Our target is an SMP-30/gluconolactonase/LRE family protein from Enterobacterales, possibly just one domain of it: ANQLGEGPCWHGPEQALYWVDALAPAVHRLDAAGNHDHWVMPEIIGSFVFRRGGGLVGALKTGFATIDLADGAVHTIV

Our starting binder is this nanobody: QVQLQESGGGLVQPGGSLRLSCAASGRTSGITTMSWFRQAPGKEREFVATALRAGGSTFYADSVQGRFTVSRDNAKNTVYLQMNSLKPEDTAVYYCAIGIVIRPGRSPTYWGQGTQVTVSS

The predicted pose of the binder on its target:
Amino acid sequence: ANQLGEGPCWHGPEQALYWVDALAPAVHRLDAAGNHDHWVMPEIIGSFVFRRGGGLVGALKTGFATIDLADGAVHTIV
Amino acid sequence: QVQLQESGGGLVQPGGSLRLSCAASGRTSGITTMSWFRQAPGKEREFVATALRAGGSTFYADSVQGRFTVSRDNAKNTVYLQMNSLKPEDTAVYYCAIGIVIRPGRSPTYWGQGTQVTVSS
């Protein structure tokens, strides 16, 4: 199965909707209480999946990276 | 600085349809999301549907998927919720929520006053 989301993806444990704006570039979250957050990405991001321990793995222009949602830190996966 | 006007609620029998509208006015530049939430008596407010900016992306809560359709008219800054095959469990106050992105981090969300939808025989 394809684990990388191409559009908005629901995160059940958090009860929140995530999506990307590839050209901004940014990751967005809208939670069930209506809070909207976003994190600026360092380059174009096309898709993402949720990490089991928290945060995301994103498909960035130069490769895959982990994205830490506490501070927006992006770490390349070699 | 953003004002939201919801309309279209009412009383309807099970299986019926309603169409909600929410028009945004005021300082509306930067609208990113136009969403619907609902709150039934004694329950927490819950997400129903959202229409994202360009690209026409939409997303629905599992409980309404296939029955509700969200759409937006960006020229009129208006979001709609077409509700078909209504069930008693859809009874709630429906709120429009508009997300405006200004800078990174938490963005302001503007809420309408709510419109009552009652599904009862």

We number residues sequentially along each chain, without an antibody numbering scheme. The structures and binding effects are all model predictions, so experiments might tell a different story.

The site lies mostly on strands. Target P8, W10, L17 and W19 form a hydrophobic patch, covered by binder T33 in CDR1, framework F47, and L52, S57 and F59 in CDR2. Meanwhile, CDR3 runs along target residues 34 to 38, where binder G105 and S107 make backbone-to-backbone hydrogen bonds with target H38 and H36. Each candidate is compared with the best design so far, which we call the parent sequence.

We begin with V101T and R106V, and predicted binding is essentially unchanged. Threonine rests against target H38 much as the similarly shaped valine does. Binder position 106 gives up a salt bridge to target D37 and a hydrogen bond to N35, but also removes a positive charge from near target R29. Those effects may offset each other. We keep the starting sequence.

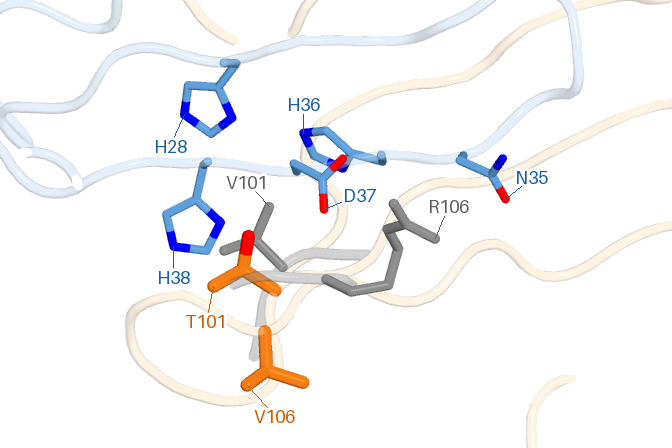
R106V and V101T near target N35, D37 and H38, with old side chains in gray, new ones in orange and target residues in blue. Each close-up shows one of several predicted models, with close polar atoms joined by dashes; the text goes by what most predictions agree on, which may be fewer bonds.

With T58E and S107D, the candidate scores about level with the parent sequence. Binder D107 keeps the backbone pairing and adds hydrogen bonds to target H36 and H38, while position 58 loses only a marginal contact with target P8. The new bonds may just repay the cost of taking water away from a carboxylate. Neither mutation is kept.

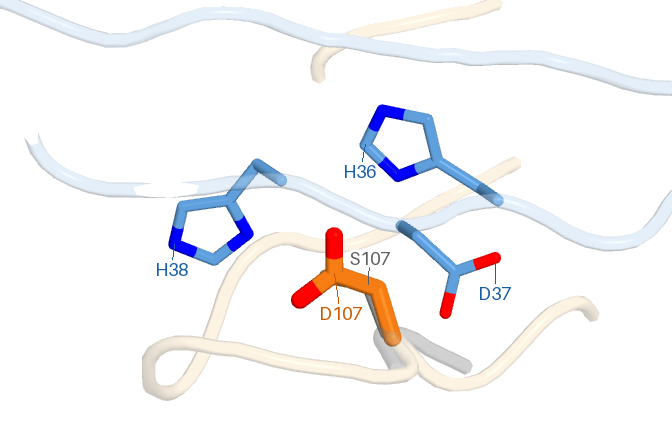
S107D beside target H36, D37 and H38.

Now take V101F with S107P: predicted affinity falls sharply. In the parent sequence, these positions meet target H38 and H36, but this candidate cannot be placed reliably on the target. Proline lacks the amide hydrogen used in strand pairing, and phenylalanine may crowd its neighbors, so either could be responsible.

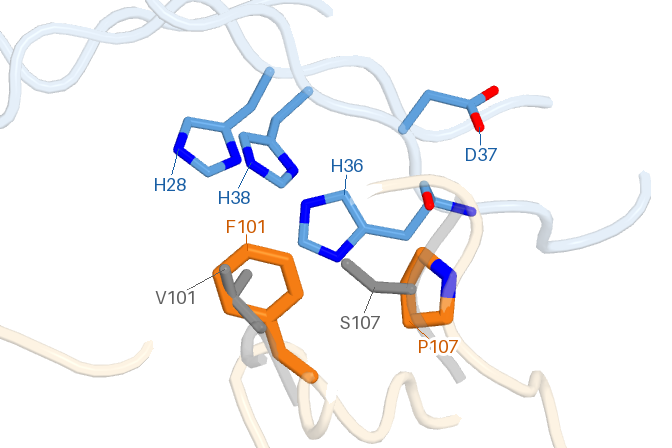
V101F and S107P with target H28, H36, D37 and H38.

The pair T33H and R103S is predicted to boost binding. Where binder T33 touches only target W19, the histidine ring also reaches L30 and H36, plausibly filling the space between them. Binder position 103 goes from grazing target H38 to making a backbone hydrogen bond with it. We cannot divide the credit, and both mutations enter the parent sequence.

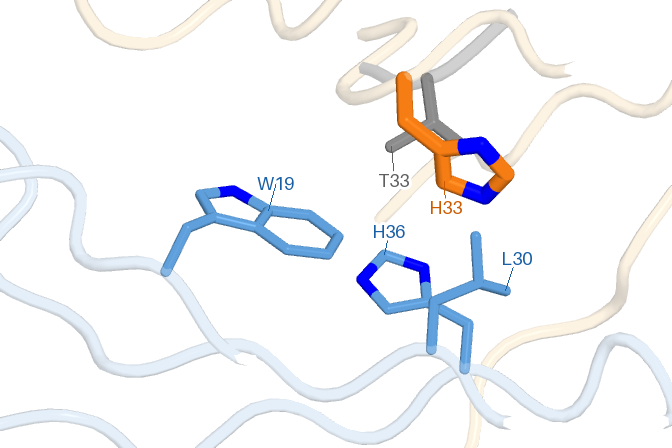
T33H among target W19, L30 and H36.

Next come H33F and F59E, and predicted binding is greatly reduced. Binder F33 meets the same target residues as histidine does. At binder position 59, glutamate stays against target P8 and L17 but loses W10. Putting a charge on that hydrophobic patch in place of an aromatic ring looks like the costlier change.

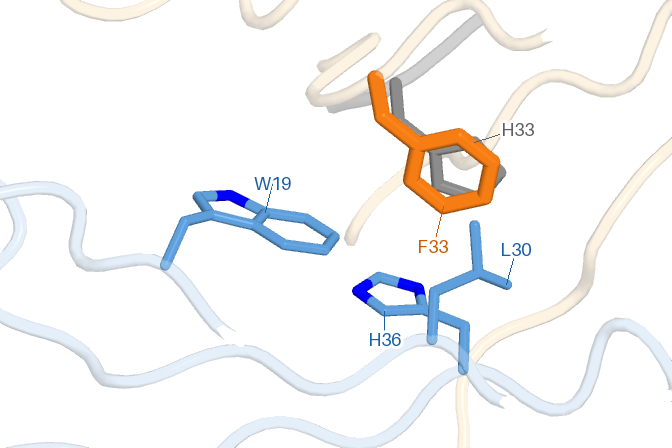
H33F with target W19, L30 and H36.

A54W with R106S leaves predicted affinity about where it was. Binder A54 sits against target D21, whereas tryptophan finds no lasting contact. Binder S106 gives up the salt bridge to target D37, and the CDR3 hydrogen bonds rearrange. Again, that bridge appears dispensable. The parent sequence stays.

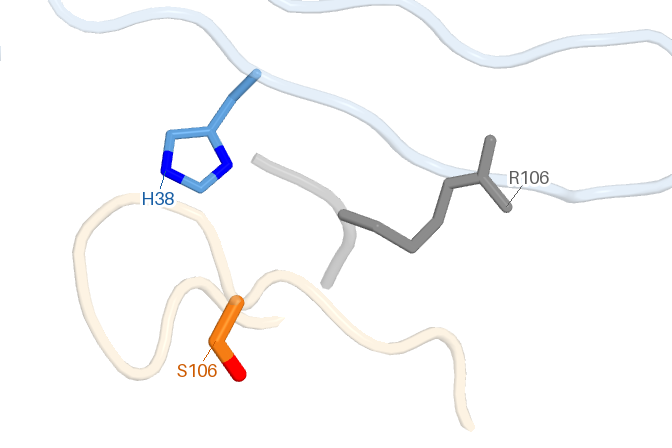
R106S near target H38, with the old binder laid onto the new pose.

The candidate carrying S57N, T58R and F59I scores below the parent sequence. Binder N57 still lies against target P8, and R58 has no stable partner. Isoleucine keeps binder position 59 hydrophobic, yet it too loses target W10. This suggests that the reach or flat face of phenylalanine matters, beyond its being nonpolar.

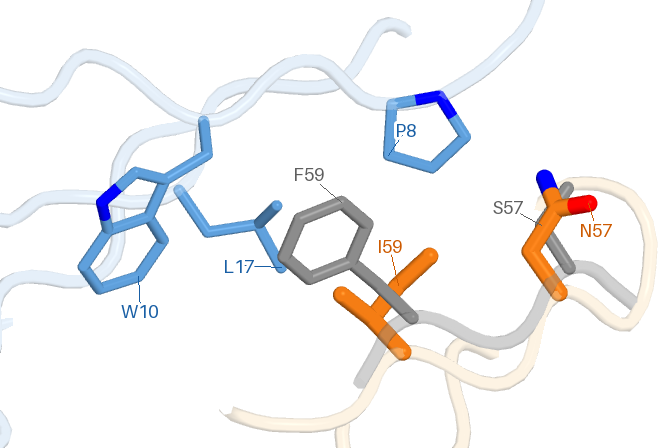
F59I and S57N beside target P8, W10 and L17.

With L52Q and A54V, predicted affinity falls a long way. Glutamine retains leucine's contacts with target P8 and W19 and even hydrogen bonds to W19, while binder V54 largely withdraws from target D21. Burying a polar amide may cost more than the bond returns, though the valine could share the blame.

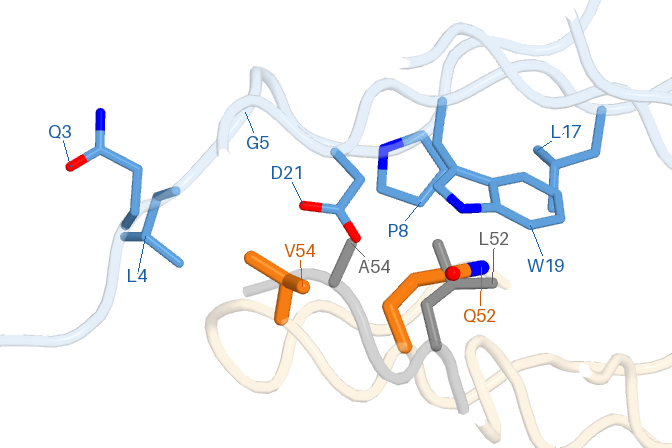
L52Q and A54V near target P8, L17, W19 and D21.

Combining T32M with L52R is predicted to diminish binding severely. Binder M32 adds target H36 to its contact with H28. But R52 loses target P8, and binder A54 and S57 come away from target D21 and P8. A long, charged side chain at position 52 probably unsettles the way CDR2 sits.

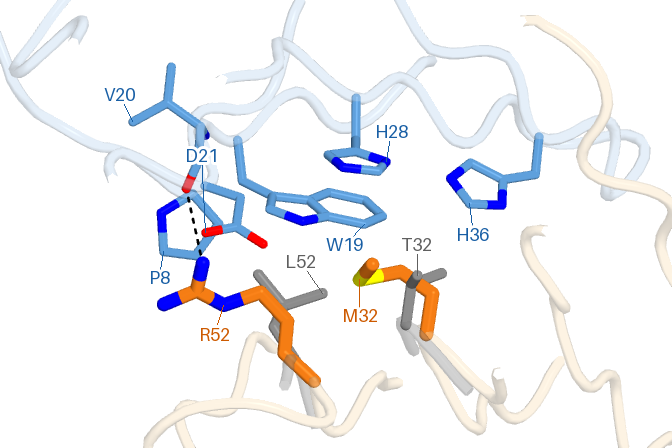
T32M and L52R with target P8, W19, H28 and H36.

Here we have S35A, F59G and G99L, which score far below the parent sequence. There is no trustworthy pose from which to read new contacts. Glycine removes the binder ring that covers target P8, W10 and L17, a likely penalty. Binder S35 and G99 only skim target L30 and H36 in the parent sequence, but leucine may not fit at 99.

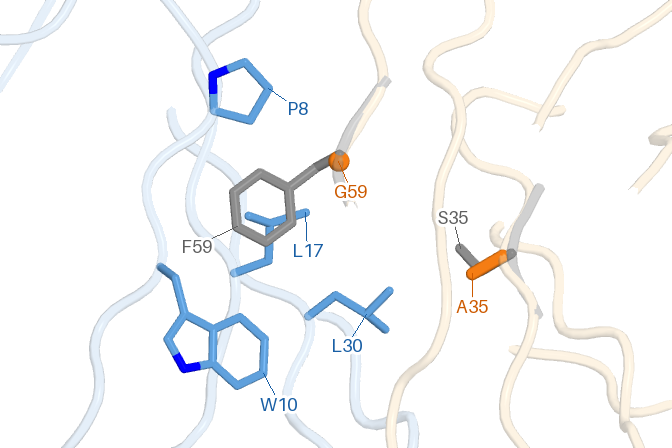
F59G and S35A near target P8, W10, L17 and L30, with the candidate laid onto the earlier design's pose.

For T32I, S35A and S57A, predicted binding is roughly unchanged. Binder I32 extends from target H28 to W19 and H36, and the alanines keep the serines' contacts. CDR3, however, trades its backbone pairing and salt bridge for other hydrogen bonds, so gains and losses may cancel. Nothing is carried forward, but S35A now seems an unlikely cause of the previous drop.

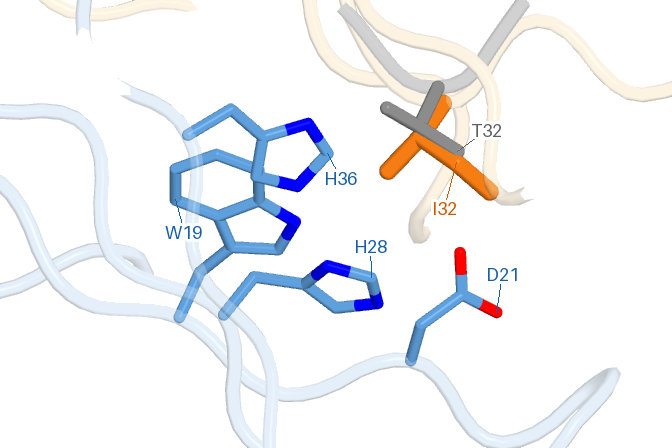
T32I beside target W19, D21, H28 and H36.

Moving to G99Q and T109Q, we see predicted affinity fall steeply. In the parent sequence, binder T109 hydrogen bonds to the backbone of target G34, and G99 lies close to target H36. The candidate's placement is too uncertain for contacts to explain the result. Both candidates that enlarge position 99 fare badly, hinting at limited room, though neither isolates it.

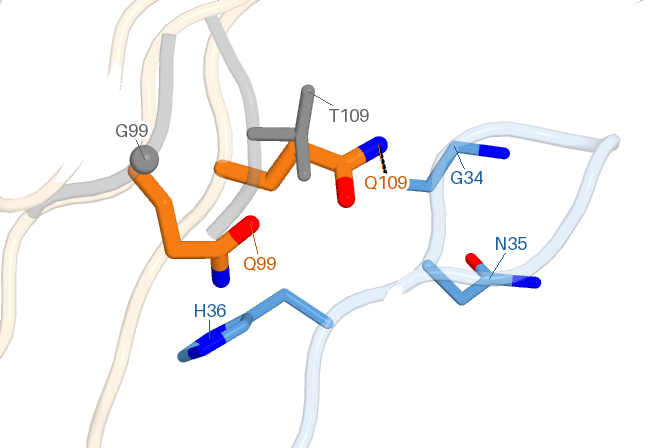
T109Q and G99Q with target G34, N35 and H36.

With T32Q, H33F and S57Y, predicted binding is improved. Binder Q32 stays on target H28, and F33 stays among target W19, L30 and H36, a setting that should suit a nonpolar ring. Tyrosine spreads along the target loop over E6, G7 and P8, where serine reaches only P8. All three join the parent sequence. Finding H33F in an improved candidate also strengthens our suspicion of F59E earlier.

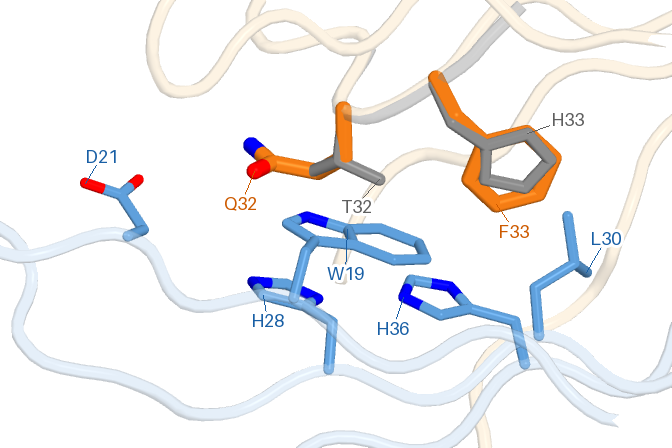
H33F and T32Q among target W19, D21, H28, L30 and H36.

A54P together with P108E is predicted to diminish binding. Binder P54 adds target W19 to its contact with D21, and binder Q32 gains hydrogen bonds to target D21 and H28. Against that, binder F59 loses target P8, and G105 loses its backbone pairing with target H38. Binder position 108 has no persistent contact before or after, so the contacts leave the cause unclear.

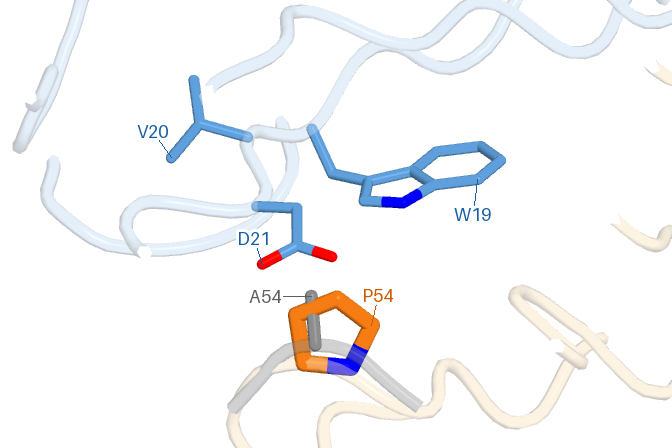
A54P beside target W19, V20 and D21.

The candidate with S35D and Y57Q scores far below the parent sequence. The binder shifts to a different pose, where D35 hydrogen bonds to target H36 and Q57 merely brushes target G5. Losing tyrosine's cover of target E6 to P8 could hurt, as could partly burying an aspartate.

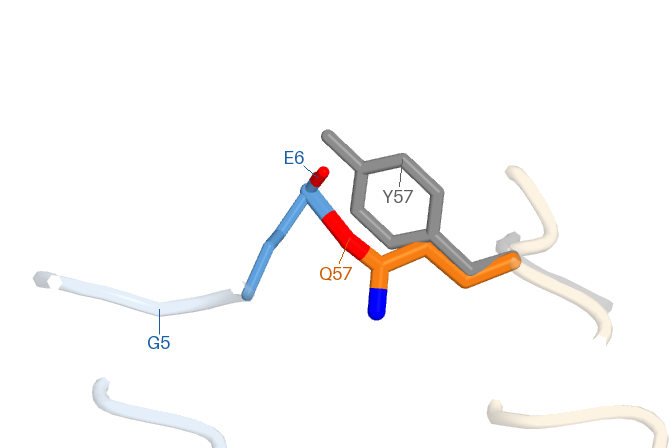
Y57Q near target G5 and E6, with the old binder laid onto the new pose.

Now pair R53W with A54P, and predicted affinity rises. Binder position 53 gives up a salt bridge to target D21, and tryptophan makes no consistent contact in return. P54 again lies against target W19 and D21, while binder Q32 hydrogen bonds to both and to target H28. Proline may help seat the loops, but its two candidates go opposite ways, so the accompanying mutation seems to matter. We carry both mutations forward.

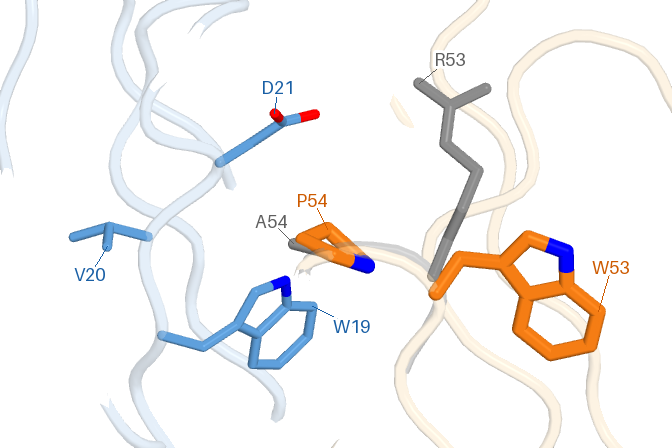
A54P and R53W with target W19, V20 and D21.

With Q32T and L52P, predicted binding is strongly reduced. Threonine still touches target H28 but loses glutamine's hydrogen bonds to target W19, D21 and H28. Binder P52 loses target P8, and P54 lifts off target W19 and D21. The shorter reach at 32 and a distorted CDR2 are both plausible causes.

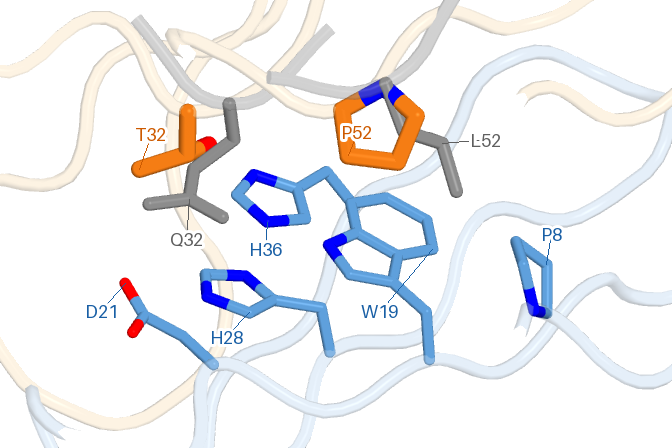
Q32T and L52P near target P8, W19, D21, H28 and H36.

Our best design therefore carries T32Q, T33F, R53W, A54P, S57Y and R103S. Its interface is modelled with confidence, and its predicted binding is far above that of the start. Here is its sequence: QVQLQESGGGLVQPGGSLRLSCAASGRTSGIQFMSWFRQAPGKEREFVATALWPGGYTFYADSVQGRFTVSRDNAKNTVYLQMNSLKPEDTAVYYCAIGIVISPGRSPTYWGQGTQVTVSS

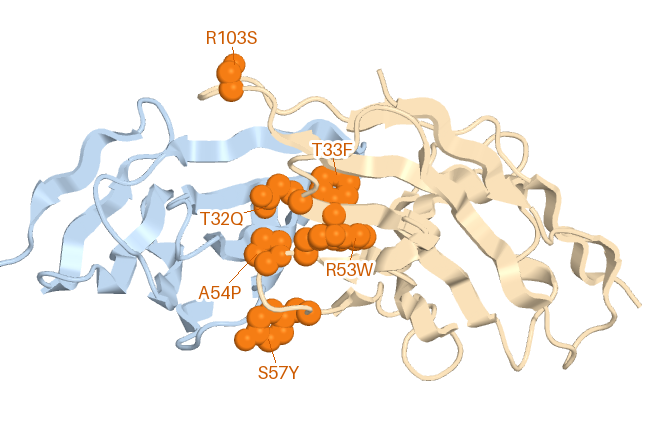
The whole final complex, with the target in pale blue, the binder in pale orange and side chains that differ from the start as orange spheres.

So what does this target want from a binder? The predictions favor nonpolar cover for its hydrophobic face: an aromatic ring at binder position 33 against target W19, L30 and H36, leucine at 52 on target P8 and W19, and phenylalanine at 59 on target W10 and L17. Around that core, they favor tyrosine at 57 along the target loop, proline at 54 in company with W53, and glutamine at 32 to hydrogen bond with target W19, D21 and H28. Binder G105, S107 and T109 hold CDR3 along target residues 34 to 38 through hydrogen bonds, while framework F37 and W111 rest on target G34.

Because the mutations come in groups, these preferences remain inferences. Salt bridges from binder positions 53 and 106 appear optional. What the predictions suggest avoiding is polar residues or proline at 52, loss of the ring at 57 or 59, a charge at 35, bulk at 99 or 101, and proline at 107, where the binder's backbone meets the target strand.